# A helical minibinder against a Parabacteroides DUF4923 protein

## The starting interface

The starting design was an 86-residue, three-helix minibinder lying against a DUF4923 domain-containing protein from Parabacteroides.

Target sequence: MMVNRSFKFIKRVCMFLCLAVCFGCDSNSDSEEQIEQTEQRPNQPTEAIEANLNWKLAKLVEAGDEIKIPEELLKSEIACVIQFKEDGTFDGRMTANEINGSYAFNKETGKIELKLEMLTQVLDILYGDFEEMYLDYLFKKVYSYSQSDDGLYLYFGKDSYLKYQAK

Starting binder sequence: GKALIKAIKKFIKILYLSVLDLAEEFGVPLNEELKKRFENAAQKLMDYARAGVGDNSEEFRKEIVKLLKELIKIFIDLVKSILKNA

Here is the predicted structure of the unmutated complex.
């Protein structure tokens, strides 16, 4: 047990030293991501977004494939929660950062617009990459919604969505 | 600029994960005061790096190195604390 613990730590420290060398010698390299065009969700009537509920992120699906949400974010009472207010504003929290802004929806078409107006700048050491991705989906890509007994869905493609459950 | 910020984020995360793994391996909880000092130092480094996007001055580079050294010192203190209490 002691040998296993020391070996894992030594491997981590060795990896740290390798990164320190690479940090000093690395050239900037950008990965070019090819985004395959996904099918758009057609306009569909739906129920009005229920105001004053705390909507907890439960699932993330991209092009039919579930993207795993870290367990600690799913368990957290405060992370990844959004409340829509009757006055057309929302507030909530991503992983570590608080958000607020405005929203508008059309229940006859299922269209939604979300406008981020405030985002704090707290460093989330563990989940900052997930937070950046979640911000991008929610505020750059979502265009449609549906609300049913099953939950609130915010769509960024026909088979691409953020699913929320009421707390 | 942005390449530096990404590298610093990755470095901070690797240090933090290493300490968490070591603490779990030895069955010792992290010292909460040292954990907060690490988090505060990481935030300070990130805030400074973000504010200096595009700055290539020697003063900027020296301050980044100073803030990195402060973070590494706290990392070392975290490792020592775990090993002392193991």
């Amino acid at each position: 047990m002691m040998v296993n613990r020391s070996f894992k730590f030594i491997k981590r420290v060795c990896m740290f030293l390798c990164l320190a060398v690479c940090f000093g010698c690395d050239s900037n390299s950008d990965s070019e991501e090819q985004i395959e065009q996904t099918e758009q969700r057609p306009n569909q009537p739906t129920e009005a977004i229920e105001a004053n509920l705390n909507w907890k992120l439960a699932k993330l699906v991209e092009a039919g494939d579930e993207i795993k949400i870290p367990e600690e974010l799913l368990k957290s009472e405060i992370a990844c929660v959004i409340q829509f207010k009757e006055d057309g504003t929302f507030d909530g929290r991503m992983t570590a950062n608080e958000i607020n802004g405005s929203y508008a929806f059309n229940k006859e078409t299922g269209k939604i617009e979300l406008k981020l107006e405030m985002l704090t700048q707290v460093l989330d050491i563990l989940y900052g990459d997930f937070e950046e991705m979640y911000l991008d989906y929610l505020f750059k890509k979502v265009y449609s919604y549906s609300q049913s007994d099953d939950g609130l869905y915010l769509y960024f493609g026909k088979d691409s969505y953020l699913k929320y459950q009421a707390k | 600029g942005k390449a530096l910020i990404k590298a610093i984020k990755k470095f901070i995360k690797i240090l933090y994960l290493s300490v968490l793994d070591l603490a779990e391996e030895f069955g010792v909880p992290l010292n909460e005061e040292l954990k907060k000092r690490f988090e505060n130092a990481a935030q300070k480094l990130m805030d400074y790096a973000r504010a200096g996007v595009g700055d290539n001055s020697e003063e900027f580079r020296k301050e980044i190195v100073k803030l990195l050294k402060e973070l590494i010192k706290i990392f070392i203190d975290l490792v020592k604390s775990i090993l002392k209490n193991a």

Binder helix 1 ran along a largely hydrophobic target helix bearing Phe9, Phe16 and Phe23, with salt bridges to target Arg12 and Glu132. Helices 1 and 2 together held the target loop from Gln121 to Leu126. All structures and binding outcomes described here were computational predictions, and none was measured.

Each candidate was compared with its parent, the best design up to that point. Changes always refer to binder positions.

## Along the target helix and loop

The first candidate combined K10L, E25H and F26Y. Of the original residues, only Glu25 had steady contacts, packing and hydrogen bonding with target Arg5. The candidate came out level with the parent in the prediction and was not kept. In a shifted pose, His25 lost Arg5, Tyr26 grazed target Met1 and Leu10 found no partner. New contacts, including binder Phe11 with target Leu17, may have offset the losses.

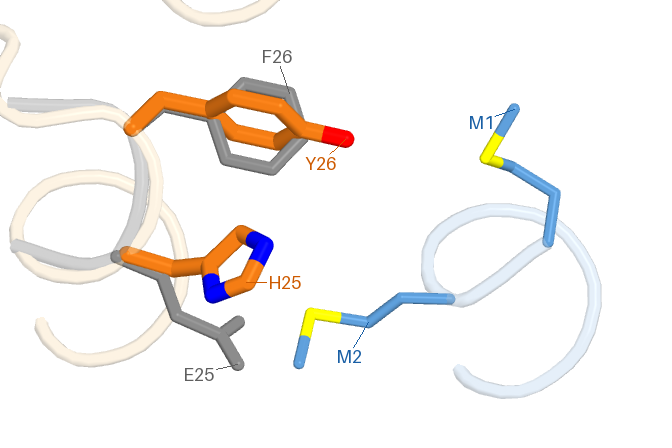
E25H and F26Y near target Met1 and Met2, with the old binder laid onto the new pose, old side chains in gray, new ones in orange and target residues in blue. Here and below, any dashes link polar atoms that lie close in one sampled model; the discussion ignores those that don't recur across predictions.

L68I altered a helix 3 leucine that had no regular contact with the target. The prediction was essentially unchanged, and the parent stayed. Ile68 packed against target Phe23, but this added hydrophobic contact brought no evident benefit.

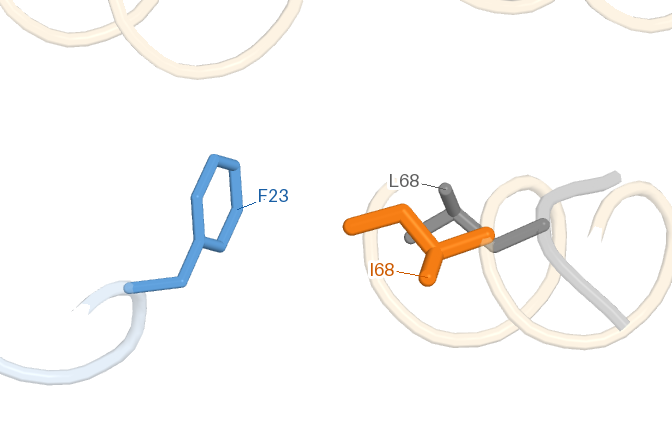
L68I beside target Phe23.

F38Y added a hydroxyl to the helix 2 ring that rested on target Ile125. This too finished even with the parent and was set aside. Tyr38 kept the contact, suggesting that the shared aromatic ring did the packing.

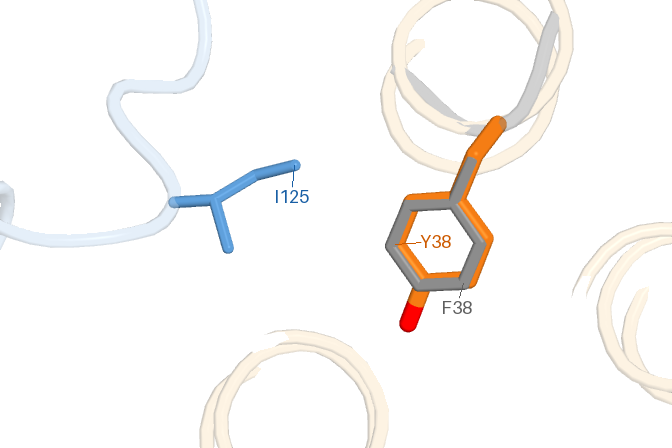
F38Y and target Ile125, with the old binder superimposed on the new pose.

The next candidate carried L4K, K10L and L22I. Binder Leu22 had packed against target Phe9, while Leu4 and Lys10 lacked stable partners. Predicted binding hardly moved, so the parent was retained. The pose shifted, Ile22 lost Phe9, Leu10 brushed target Leu19 and Lys4 remained free. The Phe9 contact from position 22 therefore seemed dispensable.

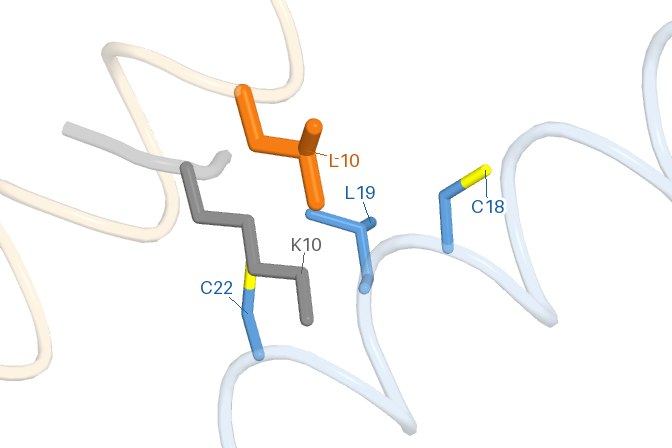
K10L near target Cys18, Leu19 and Cys22.

A3M, L17F and F38L were made together. Binder Leu17 and Phe38 had rested on target Leu126 and Ile125 respectively, and Ala3 had no steady contact. The candidate came out behind in the prediction and was dropped. Met3 reached target Cys25 and Phe17 kept Leu126, but Leu38 lost Ile125. As the pose moved, binder Lys13 traded its hydrogen bond to the Leu126 backbone for a salt bridge with target Asp129. A looser hold on the loop was a plausible cause, although no single change could be blamed.

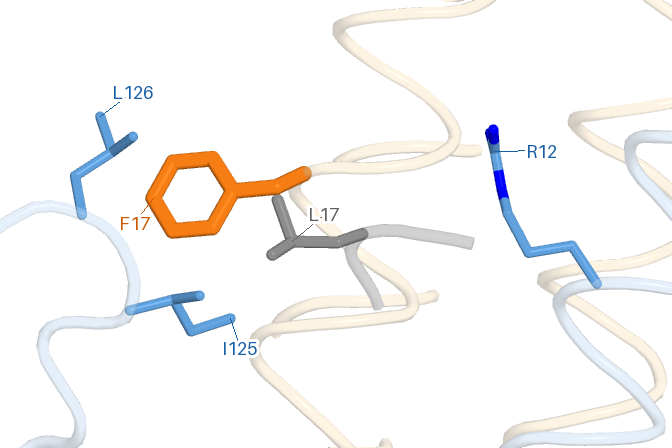
L17F among target Arg12, Ile125 and Leu126.

L15M, M46Y and R50N replaced residues that had, in turn, packed against target Phe16, packed against Leu123 and hydrogen bonded to the Gln121 backbone. The prediction did not separate this candidate from the parent, which stayed. Met15 preserved its contact, Tyr46 covered both Gln121 and Leu123, and Asn50 only skimmed Gln121. The broader tyrosine may have compensated for the lost hydrogen bond.

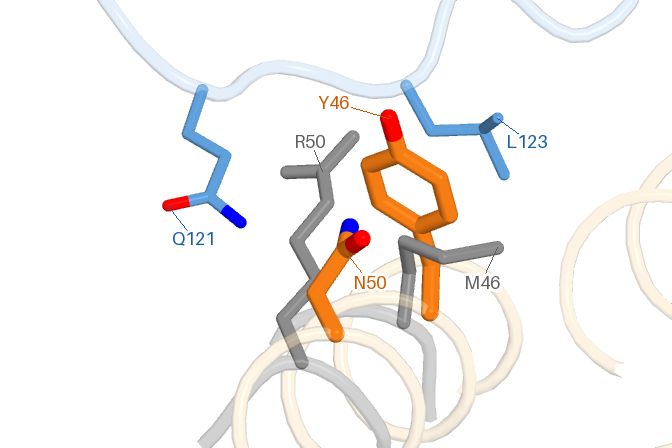
M46Y and R50N beside target Gln121 and Leu123.

## Around target Arg12

S18E put an acid in place of the serine that lay against target Arg12. It came out neither ahead nor behind and was not adopted. Despite the complementary charge, Glu18 made no lasting contact, and binder Asp21 lost its salt bridge to Arg12 in the shifted pose.

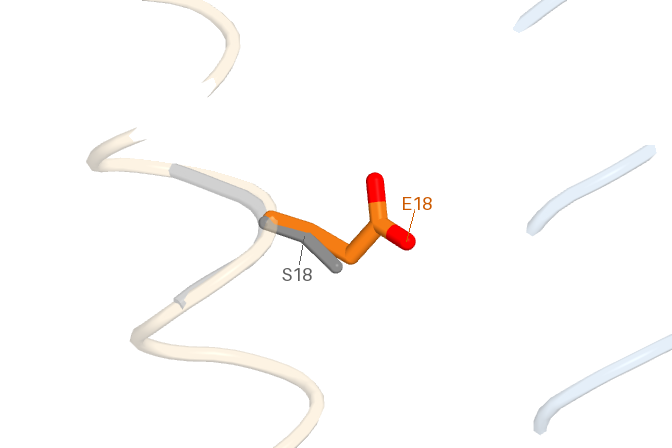
S18E, with the old binder laid onto the new pose and no target residue close enough to be drawn.

S18D replaced the same Arg12-contacting serine with a shorter acid. Again the prediction was about even, and the serine stayed. The pose shifted and Asp18 packed against target Phe9 and paired with Arg12, but binder Asp21 lost its own pairing. One salt bridge had apparently just replaced another.

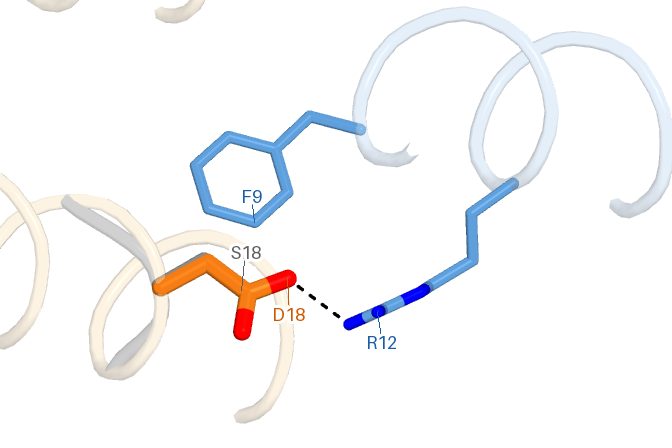
S18D with target Phe9 and Arg12, the old binder overlaid on the new pose.

## The loop backbone and the charged flanks

E25K, F26H and Q43H came next. Binder Glu25 had engaged target Arg5, and Phe26 had no steady partner. Gln43 had hydrogen bonded to the backbone of target Gln121 and Leu123 while packing against Val122 and Leu123. The candidate fell behind in the prediction and was discarded. In the altered pose, Lys25 lost Arg5, His26 grazed target Met2 and His43 held only Leu123. Histidine may have matched the loop backbone less well than the glutamine amide, and lysine may have been repelled by Arg5.

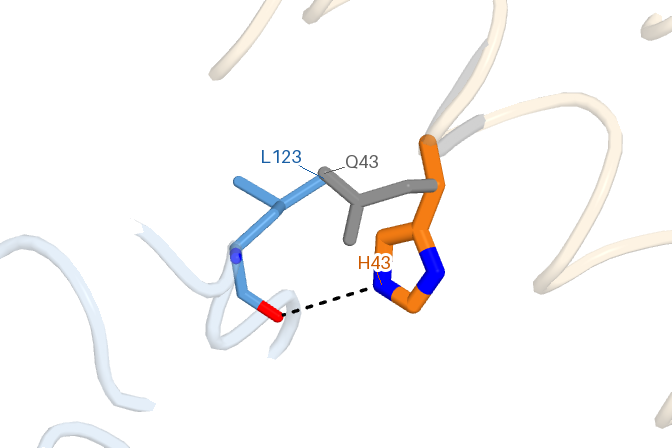
Q43H and target Leu123, with the old binder superimposed on the new pose.

Another candidate combined L17S, E39I and Q43R. Binder Leu17 had packed against target Leu126, Glu39 had skimmed Ile125 and Gln43 had bonded to the loop backbone. It came out far behind in the prediction and was rejected. No reliable pose emerged, so its contacts could not be read. Losing a hydrophobic side chain while replacing the amide with a long, charged one may have disrupted recognition of the loop.

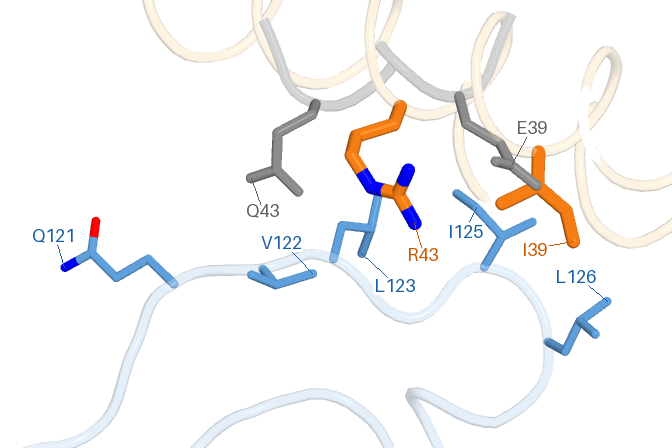
Q43R and E39I with target Gln121, Val122, Leu123, Ile125 and Leu126.

K9R, L17V and F60Y were introduced together. Binder Lys9 had formed a salt bridge with target Glu132, Leu17 had lain against Leu126, and Phe60 had no stable contact. This candidate came out ahead in the prediction and became the parent. In a shifted pose, Arg9 paired with both target Asp129 and Glu132 and packed against Gly128. Val17 only brushed Leu126, against which binder Lys13 now packed, and Tyr60 stayed out of the interface. Arginine's broad guanidinium group, able to span neighbouring acids, was the likeliest explanation, but its effect was not isolated.

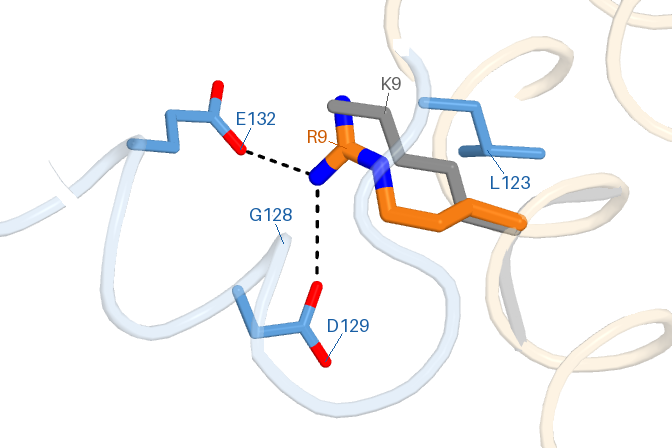
K9R with target Leu123, Gly128, Asp129 and Glu132, the old binder laid onto the new pose.

L20V, Q43D and V65R were made on this new parent. Binder Leu20 had only grazed target Leu126, Gln43 still held the loop backbone, and Val65 had no steady partner. The prediction put the candidate far behind, and it was dropped. The pose moved, Asp43 merely brushed target Leu123, and neither Val20 nor Arg65 made steady contact. Aspartate is shorter than glutamine and cannot donate hydrogen bonds to backbone carbonyls, which could explain the loss, though arginine at a formerly hydrophobic position might also have disturbed the fold.

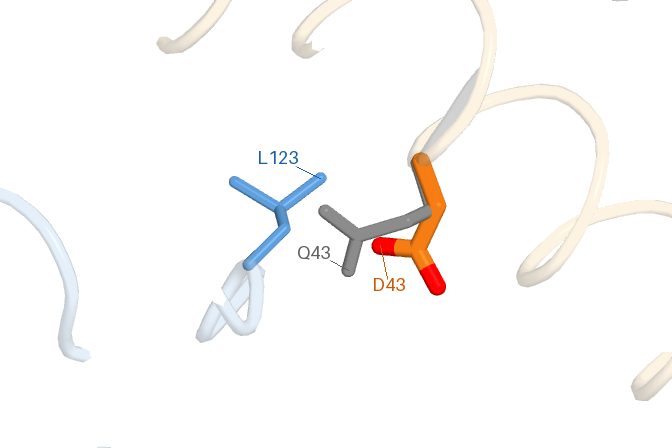
Q43D and target Leu123, with the old binder overlaid on the new pose.

K6R changed a lysine that only just reached target Glu132. It came out ahead in the prediction and was carried forward as the parent. Arg6 packed against Glu132 and formed a salt bridge with it. The pose also adjusted, bringing binder Ser18 and Leu22 onto target Phe9 and Glu25 onto Arg5. Here the gain belonged to a single change, probably because arginine's reach let it engage the acid more fully.

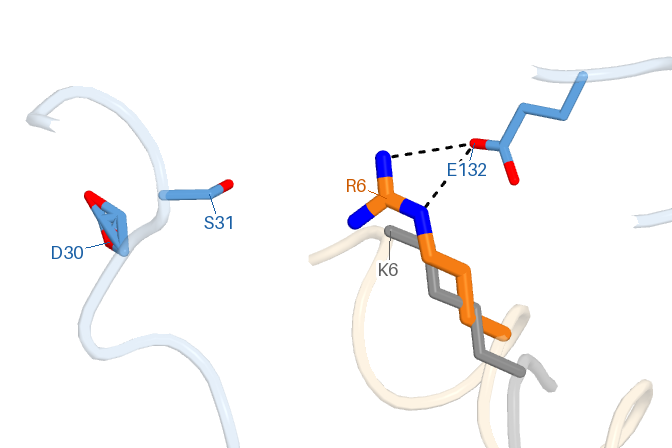
K6R near target Asp30, Ser31 and Glu132.

## The hydrophobic face and its margins

A3G, F11H and Q43S formed the next candidate. Binder Phe11 had packed against target Phe16, Leu17 and Ala20, Gln43 had bonded to the loop, and Ala3 had lacked a partner. The candidate trailed the parent in the prediction and was not kept. His11 retained only Phe16, Ser43 scarcely reached target Leu123, and Gly3 skimmed target Ser27 and Asn28. Either a polar ring on the hydrophobic patch or a side chain too short for the loop backbone could have been responsible.

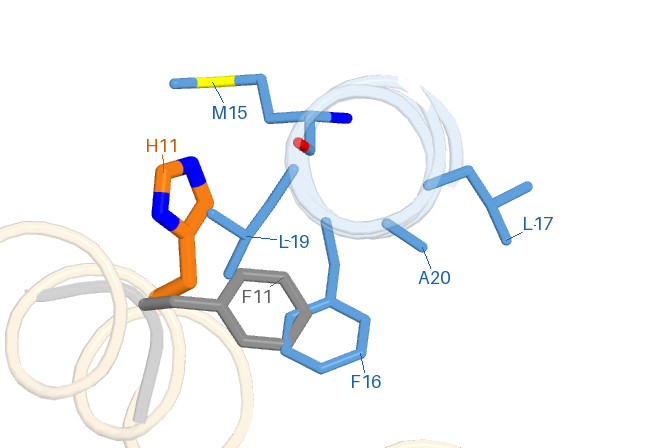
F11H among target Met15, Phe16, Leu17, Leu19 and Ala20.

G1N, R9K and I14T followed. Binder Arg9 had bridged target Asp129 and Glu132 and packed against Leu123 and Gly128, Ile14 had rested on Phe16, and Gly1 had been free. This combination came out behind in the prediction, leaving the parent in place. In the shifted pose, Lys9 kept only Glu132, and binder Arg6 lost that acid. Thr14 lay against target Arg12 instead of Phe16, and Asn1 brushed target Cys25. The result was consistent with a preference for arginine at position 9, although the lost hydrophobic packing may also have mattered.

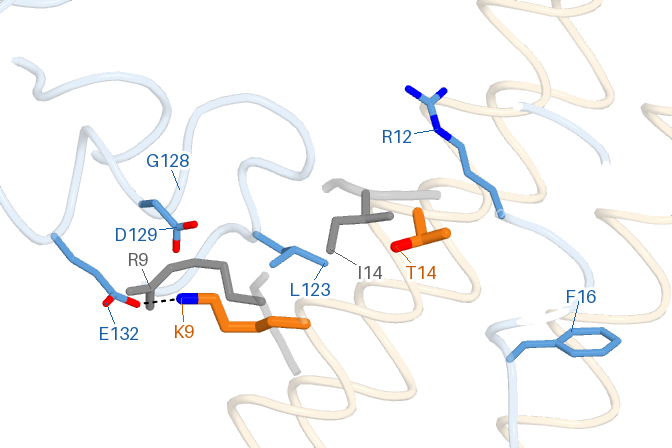
R9K and I14T with target Arg12, Phe16, Leu123, Gly128, Asp129 and Glu132.

E25L, E39S and R50M each removed a charge. Binder Glu25 had formed a salt bridge with target Arg5, Glu39 had skimmed Ile125, and Arg50 had packed and hydrogen bonded with Gln121. The prediction placed this candidate behind, and it was set aside. Leu25 packed against target Met2 and Arg5, Ser39 still skimmed Ile125, and Met50 lost Gln121. Binder Ala7, Phe75 and Val79 also lost contacts along the target helix. Because positions 25 and 50 had each been replaced earlier without a net penalty, the combined losses may have been the cause.

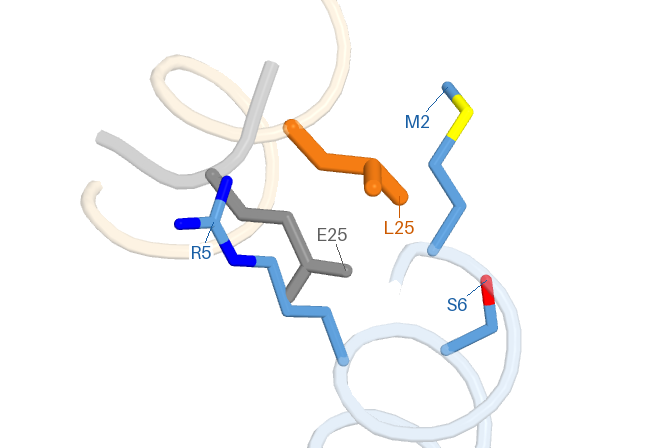
E25L near target Met2, Arg5 and Ser6.

## The resulting complex

The best design carried K6R, K9R, L17V and F60Y. It came out ahead of the starting design in the prediction, with a confidently modelled interface.

Final binder sequence: GKALIRAIRKFIKILYVSVLDLAEEFGVPLNEELKKRFENAAQKLMDYARAGVGDNSEEYRKEIVKLLKELIKIFIDLVKSILKNA

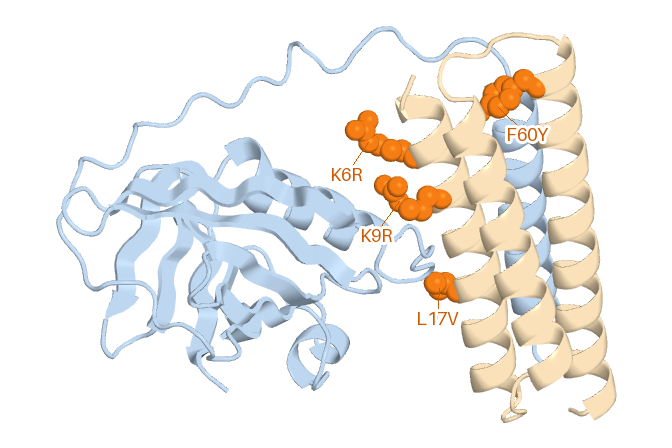
The whole final complex, with the target in pale blue, the binder in pale orange and the side chains that differ from the start as orange spheres.

## What the target asks of a binder

The predictions favored arginine at binder positions 6 and 9, facing target Asp129 and Glu132, with the most direct evidence at position 6. They also favored glutamine at 43, whose amide bonded to the backbone of the target loop. Every candidate with histidine, arginine, aspartate or serine there fell behind, though always alongside other changes.

Around that loop, the modelled interface relied on binder Ile12, Tyr16 and Met46 and an aromatic ring at 38 to cover target Leu123, Ile125 and Leu126, while Lys13 and Arg50 bonded to the backbone. On the target helix, hydrophobic binder Phe11 and Ile14 covered Phe16, Phe75 and Val79 met Phe9, and Glu25 paired with Arg5.

The predictions argued against shortening or replacing Gln43 and, more tentatively, against polar residues at 11, 14 or 17 and leucine at 38. An extra acid at 18 or an added contact from 68 offered no predicted gain in binding.